# Design review: a nanobody against an ArsC family reductase

The target was an ArsC family reductase from Gammaproteobacteria. Its site brought together both ends of the chain and two loops, combining hydrophobic side chains with accessible backbone and several charged groups.

Target sequence: MITVYGIKNCDTIKKARRWLEAHGIDYRFHDYRADGIDAALLNTFIAESGWQPLLNTRGTTWRKLDEATRNGITDAASAAALMTEMPAIIKRPLLCATGKPMLLGFSESSYQQFFDEV

Starting nanobody sequence: QVQLVESGGGLVQAGGSLRLSCAASGRTSDLYIMGWYRQAPGKQRELVAAINSSGRTKYGDFVKGRFTISRGNAKNTVYLQMNSLSVEDTAVYYCAAAGLVPRPDNPGRYSWELYWGQGTQVTVSS

The predicted pose of the binder on its target:
């Protein structure tokens, strides 16, 4: 099963979905806002990549946080709480295939490599 | 449908070596990745080693250079050479295979398929 995680109306999500559709690859889209985020899902992501790569610290959501809030994100638990409250801060898309490490973000070359490599 | 059959498991003393084999049969032409996972009682299944169709490999962190995955000439068989075994390596070892497979009901579409063997027991005694 291929799953793409993110937020439905994001440009990078639209690009990732178009790439998969153009290559005839079946996938399920999981919208954090419509389909939810549970602790088990976030714990799976954090266990695989760590919490720091999952935070989109180059986006406006992160930059609009006050400094005390940003400085309070120091471990997996504080990061997961923020991600649950503010799904837009989770790096998107996340591409998952059963049995492979997940891929963070989208580019045509990274998606091609994902299906060509371990 | 793909079937995976493991062999080569058994009892071995600590410090010893064992070679696992996995043979894939059925519709195998679209399998890009083959590999080995293991599961000890009460633990989650974890990656041991994987190899893709181009020969690139990946190992679980606990392997620490002790194990080597390889593919046979026909690429339907993978091997796991296990050296310097310790009691912590005791587990059921599962062959796995995955790839983008054409859908039988819609050949212009592909789905990601993951297949498992039945497992082979490896027991390391001190």
């Amino acid at each position: 099963m291929i799953t793409v995680y993110g937020i439905k109306n994001c440009d990078t999500i639209k690009k990732a979905r178009r790439w998969l559709e153009a290559h005839g690859i079946d996938y399920r889209f999981h919208d954090y806002r419509a389909d939810g985020i549970d602790a088990a899902l976030l714990n799976t992501f954090i266990a695989e990549s760590g919490w720091q790569p999952l935070l989109n610290t180059r986006g406006t959501t992160w930059r609009k946080l006050d400094e005390a809030t940003r400085n309070g994100i120091t471990d997996a638990a504080s990061a997961a709480a923020l991600m649950t409250e503010m799904p837009a801060i989770i790096k998107r898309p996340l591409l998952c295939a059963t049995g492979k490490p997940m891929l963070l973000g989208f580019s045509e070359s990274s998606y091609q490599q994902f299906f060509d490599e371990v | 449908q793909v079937q995976l059959v493991e062999s080569g498991g058994g009892l071995v003393q600590a410090g010893g070596s064992l070679r696992l084999s996995c043979a894939a049969s059925g519709r195998t032409s679209d399998l890009y990745i083959m590999g080995w996972y293991r599961q000890a009682p009460g633990k989650q299944r974890e990656l041991v080693a994987a190899i893709n169709s181009s020969g690139r490999t990946k190992y679980g962190d606990f392997v620490k250079g002790r194990f080597t995955i390889s593919r046979g000439n026909a690429k339907n068989t993978v091997y796991l050479q296990m050296n310097s075994l310790s009691v912590e390596d005791t587990a059921v070892y599962y062959c796995a295979a995955a790839g983008l497979v054409p859908r039988p009901d819609n050949p212009g579409r592909y789905s990601w398929e993951l297949y498992w063997g039945q497992g082979t027991q490896v027991t390391v005694s001190s």

All structures and outcomes here were model predictions, and experiments might show otherwise. Numbering is sequential along each chain and follows no antibody scheme.

CDR3 supplied most of the starting interface. Its Trp112 lay against target Ile2, Ala97, Lys100 and Phe115, its Leu100 met target Ile25 and Phe115, and its Arg103 and Arg109 paired with target Asp26. CDR1 and CDR2 gathered around the target's last residue, Val118. Each step was made on, and compared with, the best design so far, called the working design.

## Step 1: Asn52→Leu

The Asn52→Leu variant's predicted affinity fell below that of the starting design, which was retained. In CDR2, Asn52 had hydrogen-bonded to the backbone of target Asp116 and rested against target Val118. Leucine is similar in size but cannot make that bond, a plausible reason for the loss. The variant could not be placed reliably on the target.

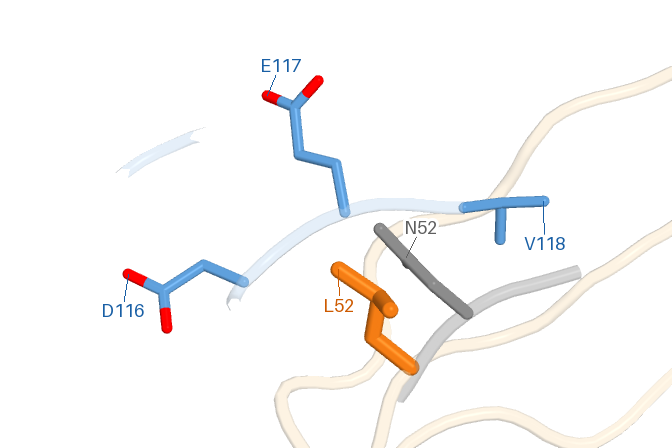
Asn52→Leu, with the old side chain in gray, the new one in orange, and target Asp116, Glu117 and Val118 in blue. Here and below, any dashes link polar atoms that lie close in one sampled model; only those that persist from model to model count as bonds in the text.

## Step 2: Leu100→Ile

Carrying Leu100→Ile, the nanobody was predicted to bind far less well, and the substitution was dropped. Leu100 in CDR3 had covered target Ile25 and Phe115, whereas the variant had no dependable pose. Isoleucine is also hydrophobic but branches closer to the backbone, suggesting that shape mattered at this patch.

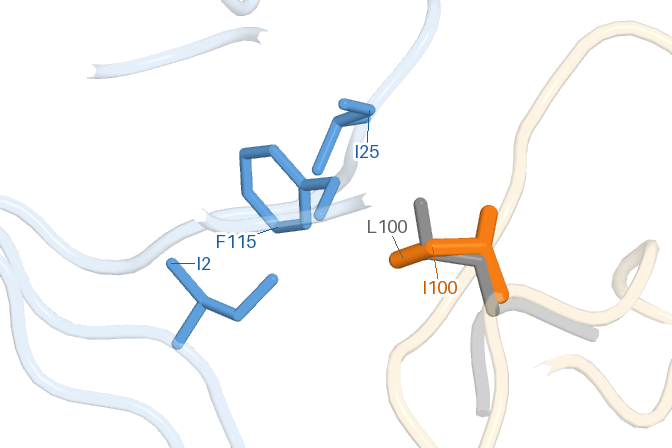
Leu100→Ile beside target Ile2, Ile25 and Phe115.

## Step 3: Arg109→Lys

With Arg109→Lys, the modelled association seemed to hold, and the working design kept arginine. Lysine preserved this CDR3 position's contact with target Gly24 but lost the salt bridge to target Asp26. That bridge appeared dispensable, perhaps because binder Arg103 also paired with the aspartate.

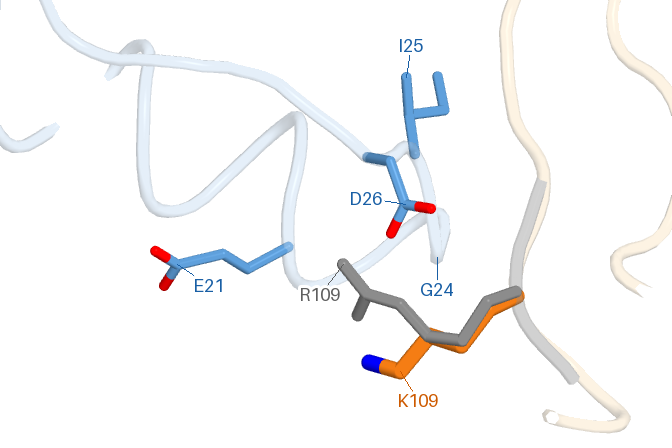
Arg109→Lys near target Gly24, Ile25 and Asp26.

## Step 4: Ala98→Phe

The Ala98→Phe variant's computed binding was judged better, and it became the working design. Alanine at this CDR3 position had made no lasting contact, while phenylalanine reached target Lys100. The ring probably helped by burying surface that a methyl group could not reach.

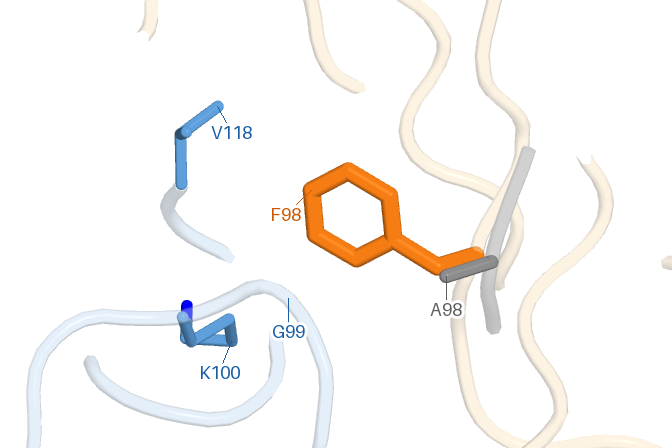
Ala98→Phe with target Gly99, Lys100 and Val118.

## Step 5: Asn52→Glu

Asn52→Glu made for a far worse predicted binder and was set aside. The asparagine had bonded to the backbone of target Asp116, and no trustworthy pose emerged with glutamate. Replacing a hydrogen-bond donor with a negative charge probably suited the target's acidic tail poorly.

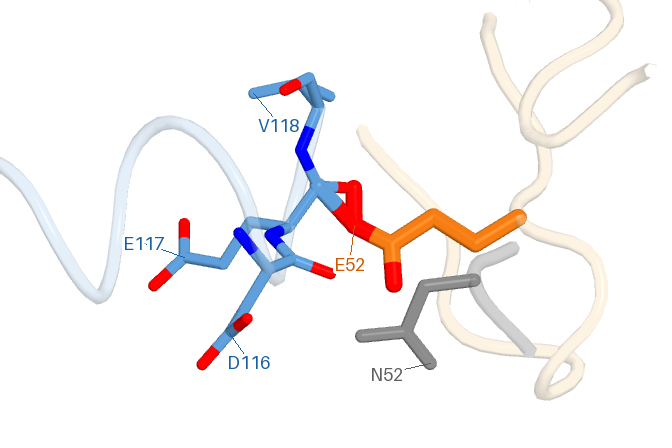
Asn52→Glu beside target Asp116, Glu117 and Val118.

## Step 6: Ala50→Val, Lys58→Gln and Leu114→Ser

With Ala50→Val, Lys58→Gln and Leu114→Ser, predicted affinity rose, and all three were carried forward. Both CDR2 positions left target Val118: Val50 grazed target Gly99, and Gln58 settled against target Pro101. In CDR3, the smaller Ser114 kept little of leucine's contact with target Thr98.

Binder Phe98 moved from target Lys100 to Thr98 and Gly99, while binder Ile33 took up the lysine. Binder Tyr37 and Asn52 lost their hydrogen bonds to the target backbone. This step alone could not assign the gain to any one substitution.

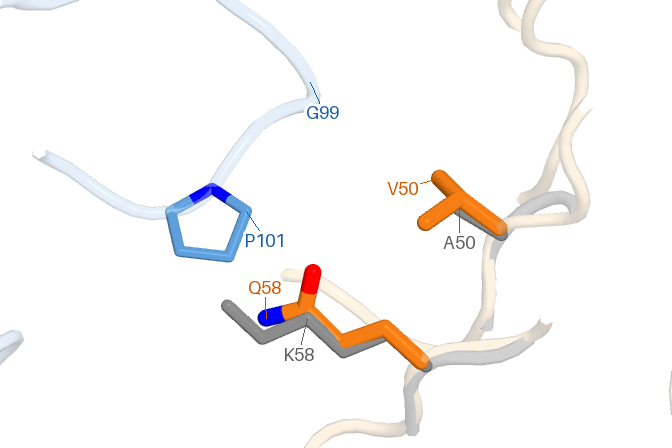
Lys58→Gln and Ala50→Val near target Gly99 and Pro101, with the old binder laid onto the new pose.

## Step 7: Phe98→Tyr

The nanobody carrying Phe98→Tyr underperformed the working design in predicted binding, so phenylalanine stayed. The pose shifted, and the ring traded target Thr98 and Gly99 for Lys100. Binder Ile33 lost target Lys100 and binder Gln58 lost target Pro101, although other contacts formed, including the hydrogen bond from binder Tyr37 to target Gly99. The added hydroxyl may have been hard to accommodate where the plain ring had sat.

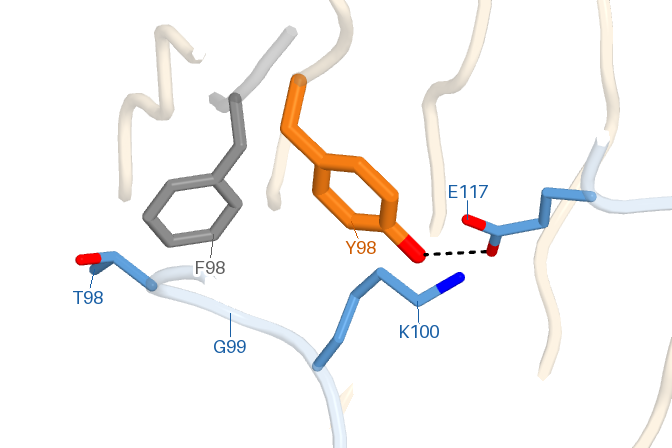
Phe98→Tyr with target Thr98, Gly99, Lys100 and Glu117.

## Step 8: Tyr110→Leu

With Tyr110→Leu, the modelled association seemed to improve, and leucine was adopted. Both residues joined CDR3 to target Gly24 and Asp26 through backbone-to-backbone hydrogen bonds, which need no particular side chain. These unchanged contacts did not explain the gain.

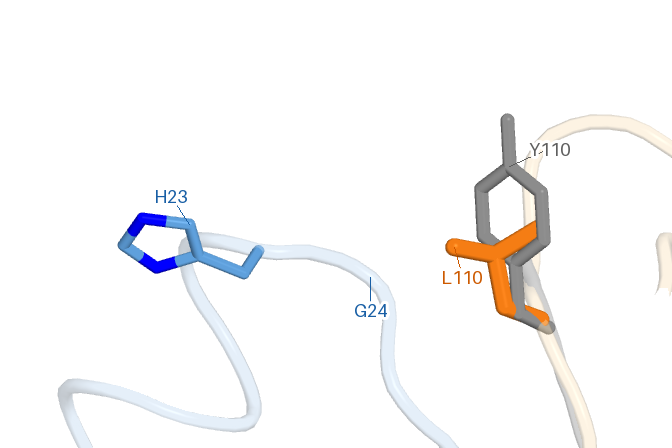
Tyr110→Leu beside target His23 and Gly24.

## Step 9: Gln58→Lys, Pro104→Glu and Ser114→Leu

The variant with Gln58→Lys, Pro104→Glu and Ser114→Leu was judged far worse in computed binding and was discarded. Binder residue 58 moved from target Pro101 to Val118, and Leu114 restored packing against target Thr98. CDR3 position 104 had no stable contact before or after.

Some contacts formed elsewhere, but binder Tyr32 and Ser53 lost their hold on target Val118, and binder Ile33 left target Lys100. Either this rearrangement or a looser loop without proline could have contributed.

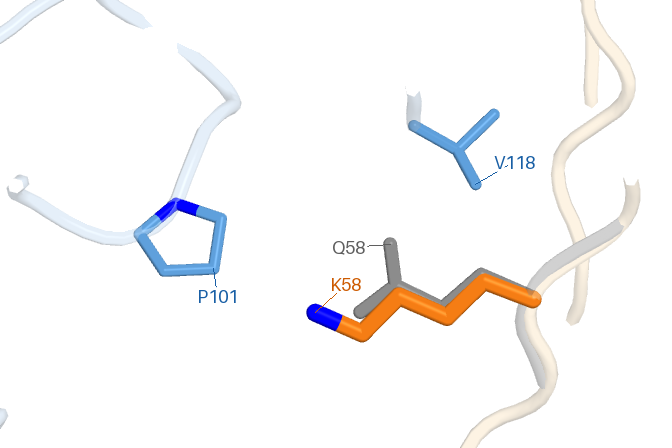
Gln58→Lys near target Pro101 and Val118, with the old binder laid onto the new pose.

## Step 10: Gln58→Lys

Gln58→Lys alone made for a far worse predicted binder, and glutamine remained. Lysine only brushed target Pro101, and binder Ser53 lost its hydrogen bonds to the backbone of target Val118. The longer, charged side chain apparently unsettled CDR2. This substitution could therefore account for much of the loss in step 9, and its reverse may have helped in step 6.

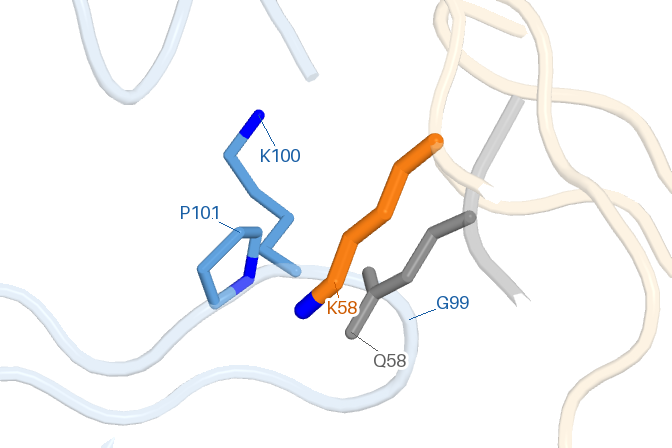
Gln58→Lys with target Gly99, Lys100 and Pro101.

## Step 11: Asn52→Val, Gln58→Glu and Leu110→Ser

With Asn52→Val, Gln58→Glu and Leu110→Ser, predicted affinity sank far below the working design's, and none was kept. The replaced residues had engaged target Val118, Pro101 and the backbone of Gly24 and Asp26, respectively. The variant's placement was too uncertain to interpret, though earlier single substitutions made binder positions 52 and 58 reasonable suspects.

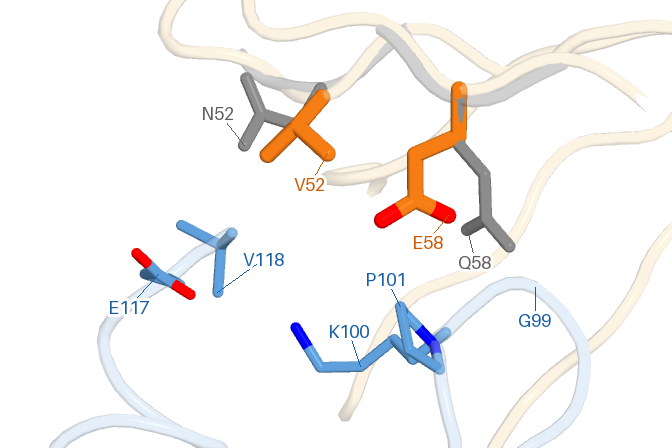
Gln58→Glu and Asn52→Val near target Pro101, Glu117 and Val118, with the variant laid onto the earlier design's pose.

## Step 12: Gln58→Ile, Phe98→Asn and Gly108→Asn

Carrying Gln58→Ile, Phe98→Asn and Gly108→Asn, the nanobody was expected to bind less well, and the working design stood. Ile58 still met target Pro101, and CDR3 position 108 still skimmed target Gly24. Asn98 kept target Thr98 but lost Gly99, and binder Tyr32 left target Val118. Exchanging a broad ring for a small amide may have cost buried surface, but that effect was not isolated.

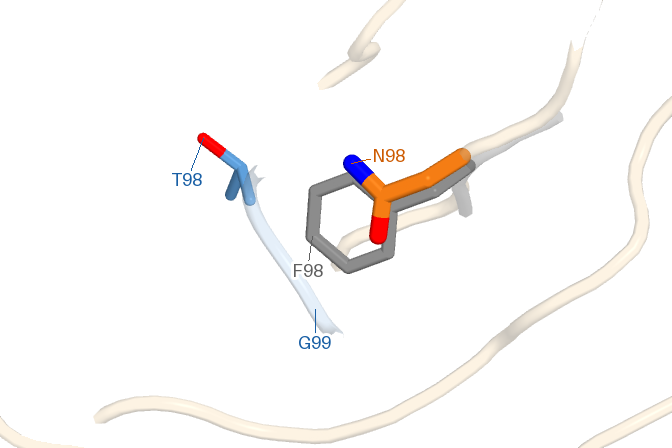
Phe98→Asn beside target Thr98 and Gly99.

## Step 13: Tyr32→Arg, Val50→Ala and Ser114→Leu

With Tyr32→Arg, Val50→Ala and Ser114→Leu, the modelled association seemed to improve, giving a new working design with a shifted pose. In CDR1, Tyr32 had leaned on target Val118, whereas Arg32 made only glancing contact with target Phe115. Ala50 and Leu114, both starting residues, regained target Val118 and Thr98, respectively.

Binder Ile33 left target Lys100 and gained Asp116 and Glu117. Framework Leu47 reached target Val118, while binder Ser53 lost its bonds to that residue. Arginine's charge may have suited the acidic tail and alanine may have made room for the valine, but their contributions could not be separated.

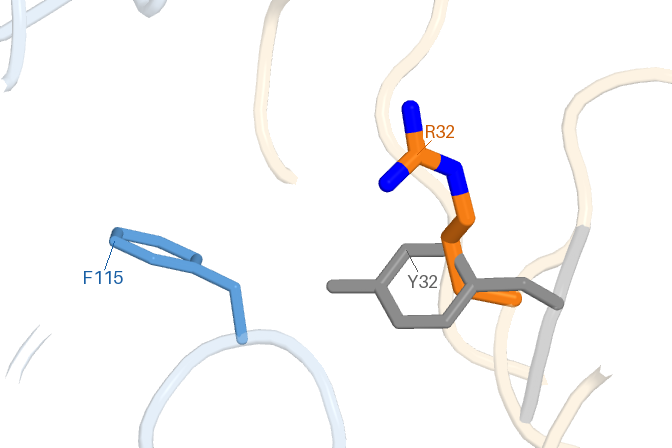
Tyr32→Arg near target Phe115, with the old binder laid onto the new pose.

## Step 14: Arg56→Glu, Phe98→Ser and Trp112→Phe

The variant with Arg56→Glu, Phe98→Ser and Trp112→Phe was judged far worse in predicted binding and was dropped. Arg56 in CDR2 had formed a salt bridge with target Glu117, and Phe98 had covered target Gly99 and Val118. Trp112 had nestled among target Ile2, Ala97, Thr98, Lys100 and Phe115, bonding to the Thr98 backbone.

No reliable pose was obtained. The reversed charge, the missing ring and the loss of tryptophan's bulk and hydrogen-bond donor were all plausible causes.

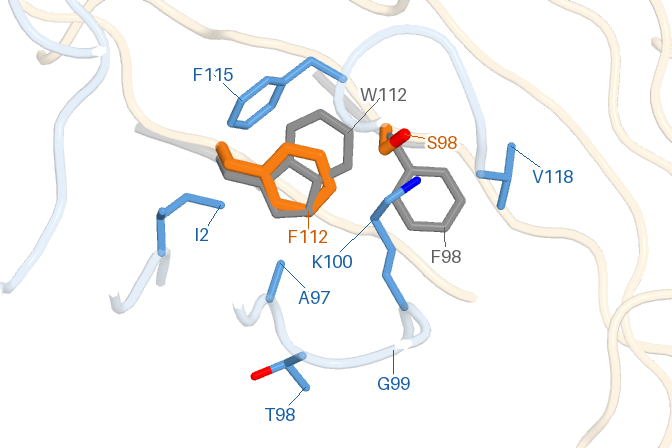
Trp112→Phe and Phe98→Ser among target Ile2, Ala97, Thr98, Gly99, Lys100, Phe115 and Val118.

## Step 15: Arg109→Ser

Arg109→Ser left predicted binding essentially unchanged and was not adopted. Arginine had lain against target Asp26, while serine only skirted target Gly24 and Asp26. Together with step 3, this suggested that neither length nor positive charge was essential here.

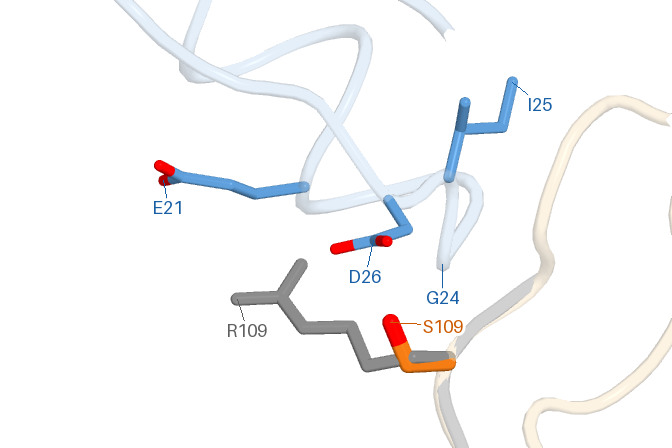
Arg109→Ser near target Gly24, Ile25 and Asp26.

## Step 16: Ile33→Val, Arg56→Asn and Arg109→Gln

With Ile33→Val, Arg56→Asn and Arg109→Gln, predicted affinity fell, so the working design was retained. In CDR1, the shorter Val33 kept target Glu117 and Val118 but lost Asp116. Asn56 gave up the salt bridge to target Glu117, while Gln109 still met target Asp26. Given the tolerance at position 109, the other two substitutions were the likelier causes.

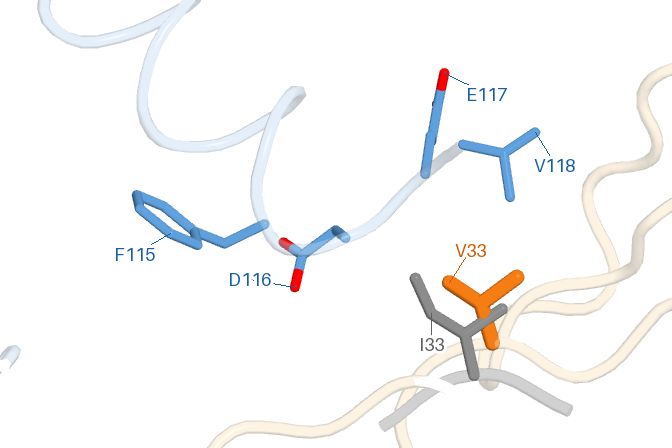
Ile33→Val with target Phe115, Asp116, Glu117 and Val118.

## Step 17: Ile33→Thr, Arg109→Gly and Leu110→Tyr

The nanobody carrying Ile33→Thr, Arg109→Gly and Leu110→Tyr fell far short in predicted binding and was set aside. Ile33 had spanned target Asp116 to Val118, and the other two residues had lined the target loop from Gly24 to Asp26. The new contacts could not be established with confidence. Threonine offered less hydrophobic surface, glycine may have loosened CDR3, and tyrosine reversed step 8, so any of them could have contributed.

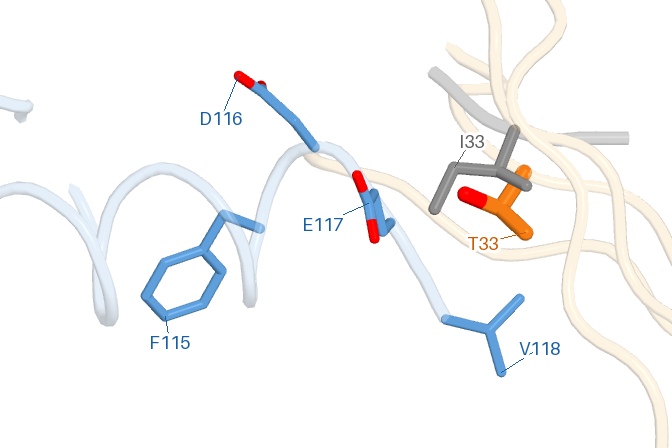
Ile33→Thr beside target Phe115, Asp116, Glu117 and Val118.

## Step 18: Phe98→Trp, Leu100→Thr and Ser111→Glu

With Phe98→Trp, Leu100→Thr and Ser111→Glu, the modelled association seemed to deteriorate sharply, and none was kept. In CDR3, Trp98 retained target Val118 but lost Gly99, and Thr100 no longer reached target Ile25 or Phe115. Glu111 put a negative charge beside target Asp26, which serine had only brushed. Binder Trp112 also lost target Ala97 and Thr98. Poorer packing and charge repulsion probably acted together.

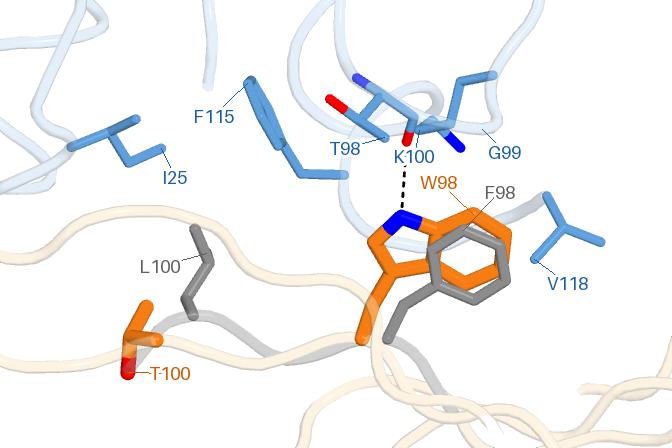
Phe98→Trp and Leu100→Thr near target Ile25, Gly99, Phe115 and Val118.

## The resulting design

The working design from step 13 ranked best overall, with a confidently modelled interface and far better predicted binding than the start. It differed from the start by Tyr32→Arg, Lys58→Gln, Ala98→Phe and Tyr110→Leu.

Final sequence: QVQLVESGGGLVQAGGSLRLSCAASGRTSDLRIMGWYRQAPGKQRELVAAINSSGRTQYGDFVKGRFTISRGNAKNTVYLQMNSLSVEDTAVYYCAAFGLVPRPDNPGRLSWELYWGQGTQVTVSS

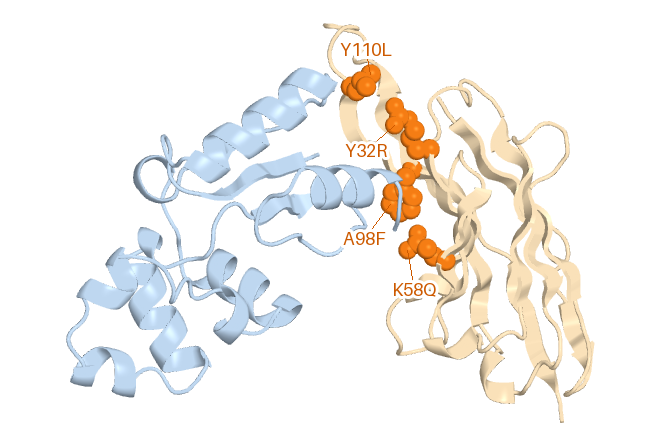
The whole final complex, with the target in pale blue, the binder in pale orange and side chains that differ from the start as orange spheres.

## What this target wants from a binder

The predictions favored a closely fitted, hydrophobic CDR3. Single substitutions supported leucine at 100 against target Ile25 and Phe115, phenylalanine at 98 by target Gly99, and leucine over tyrosine at 110, where the backbone paired with target Gly24 and Asp26. Binder Trp112 made the broadest contacts and binder Arg103 bridged to target Asp26, although the former was never changed alone and the latter was never changed.

Around the target's acidic tail, the predictions favored neutral amides at binder positions 52 and 58. Combined substitutions gave weaker support for isoleucine at 33, a small residue at 50, and arginine at 56 opposite target Glu117. Binder position 109 tolerated both lysine and serine.

In the binder, the predictions argued against leucine or glutamate at 52, lysine at 58, tyrosine at 98 and β-branching at 100. Less directly, they also disfavored acidic side chains facing target Asp26 or Glu117.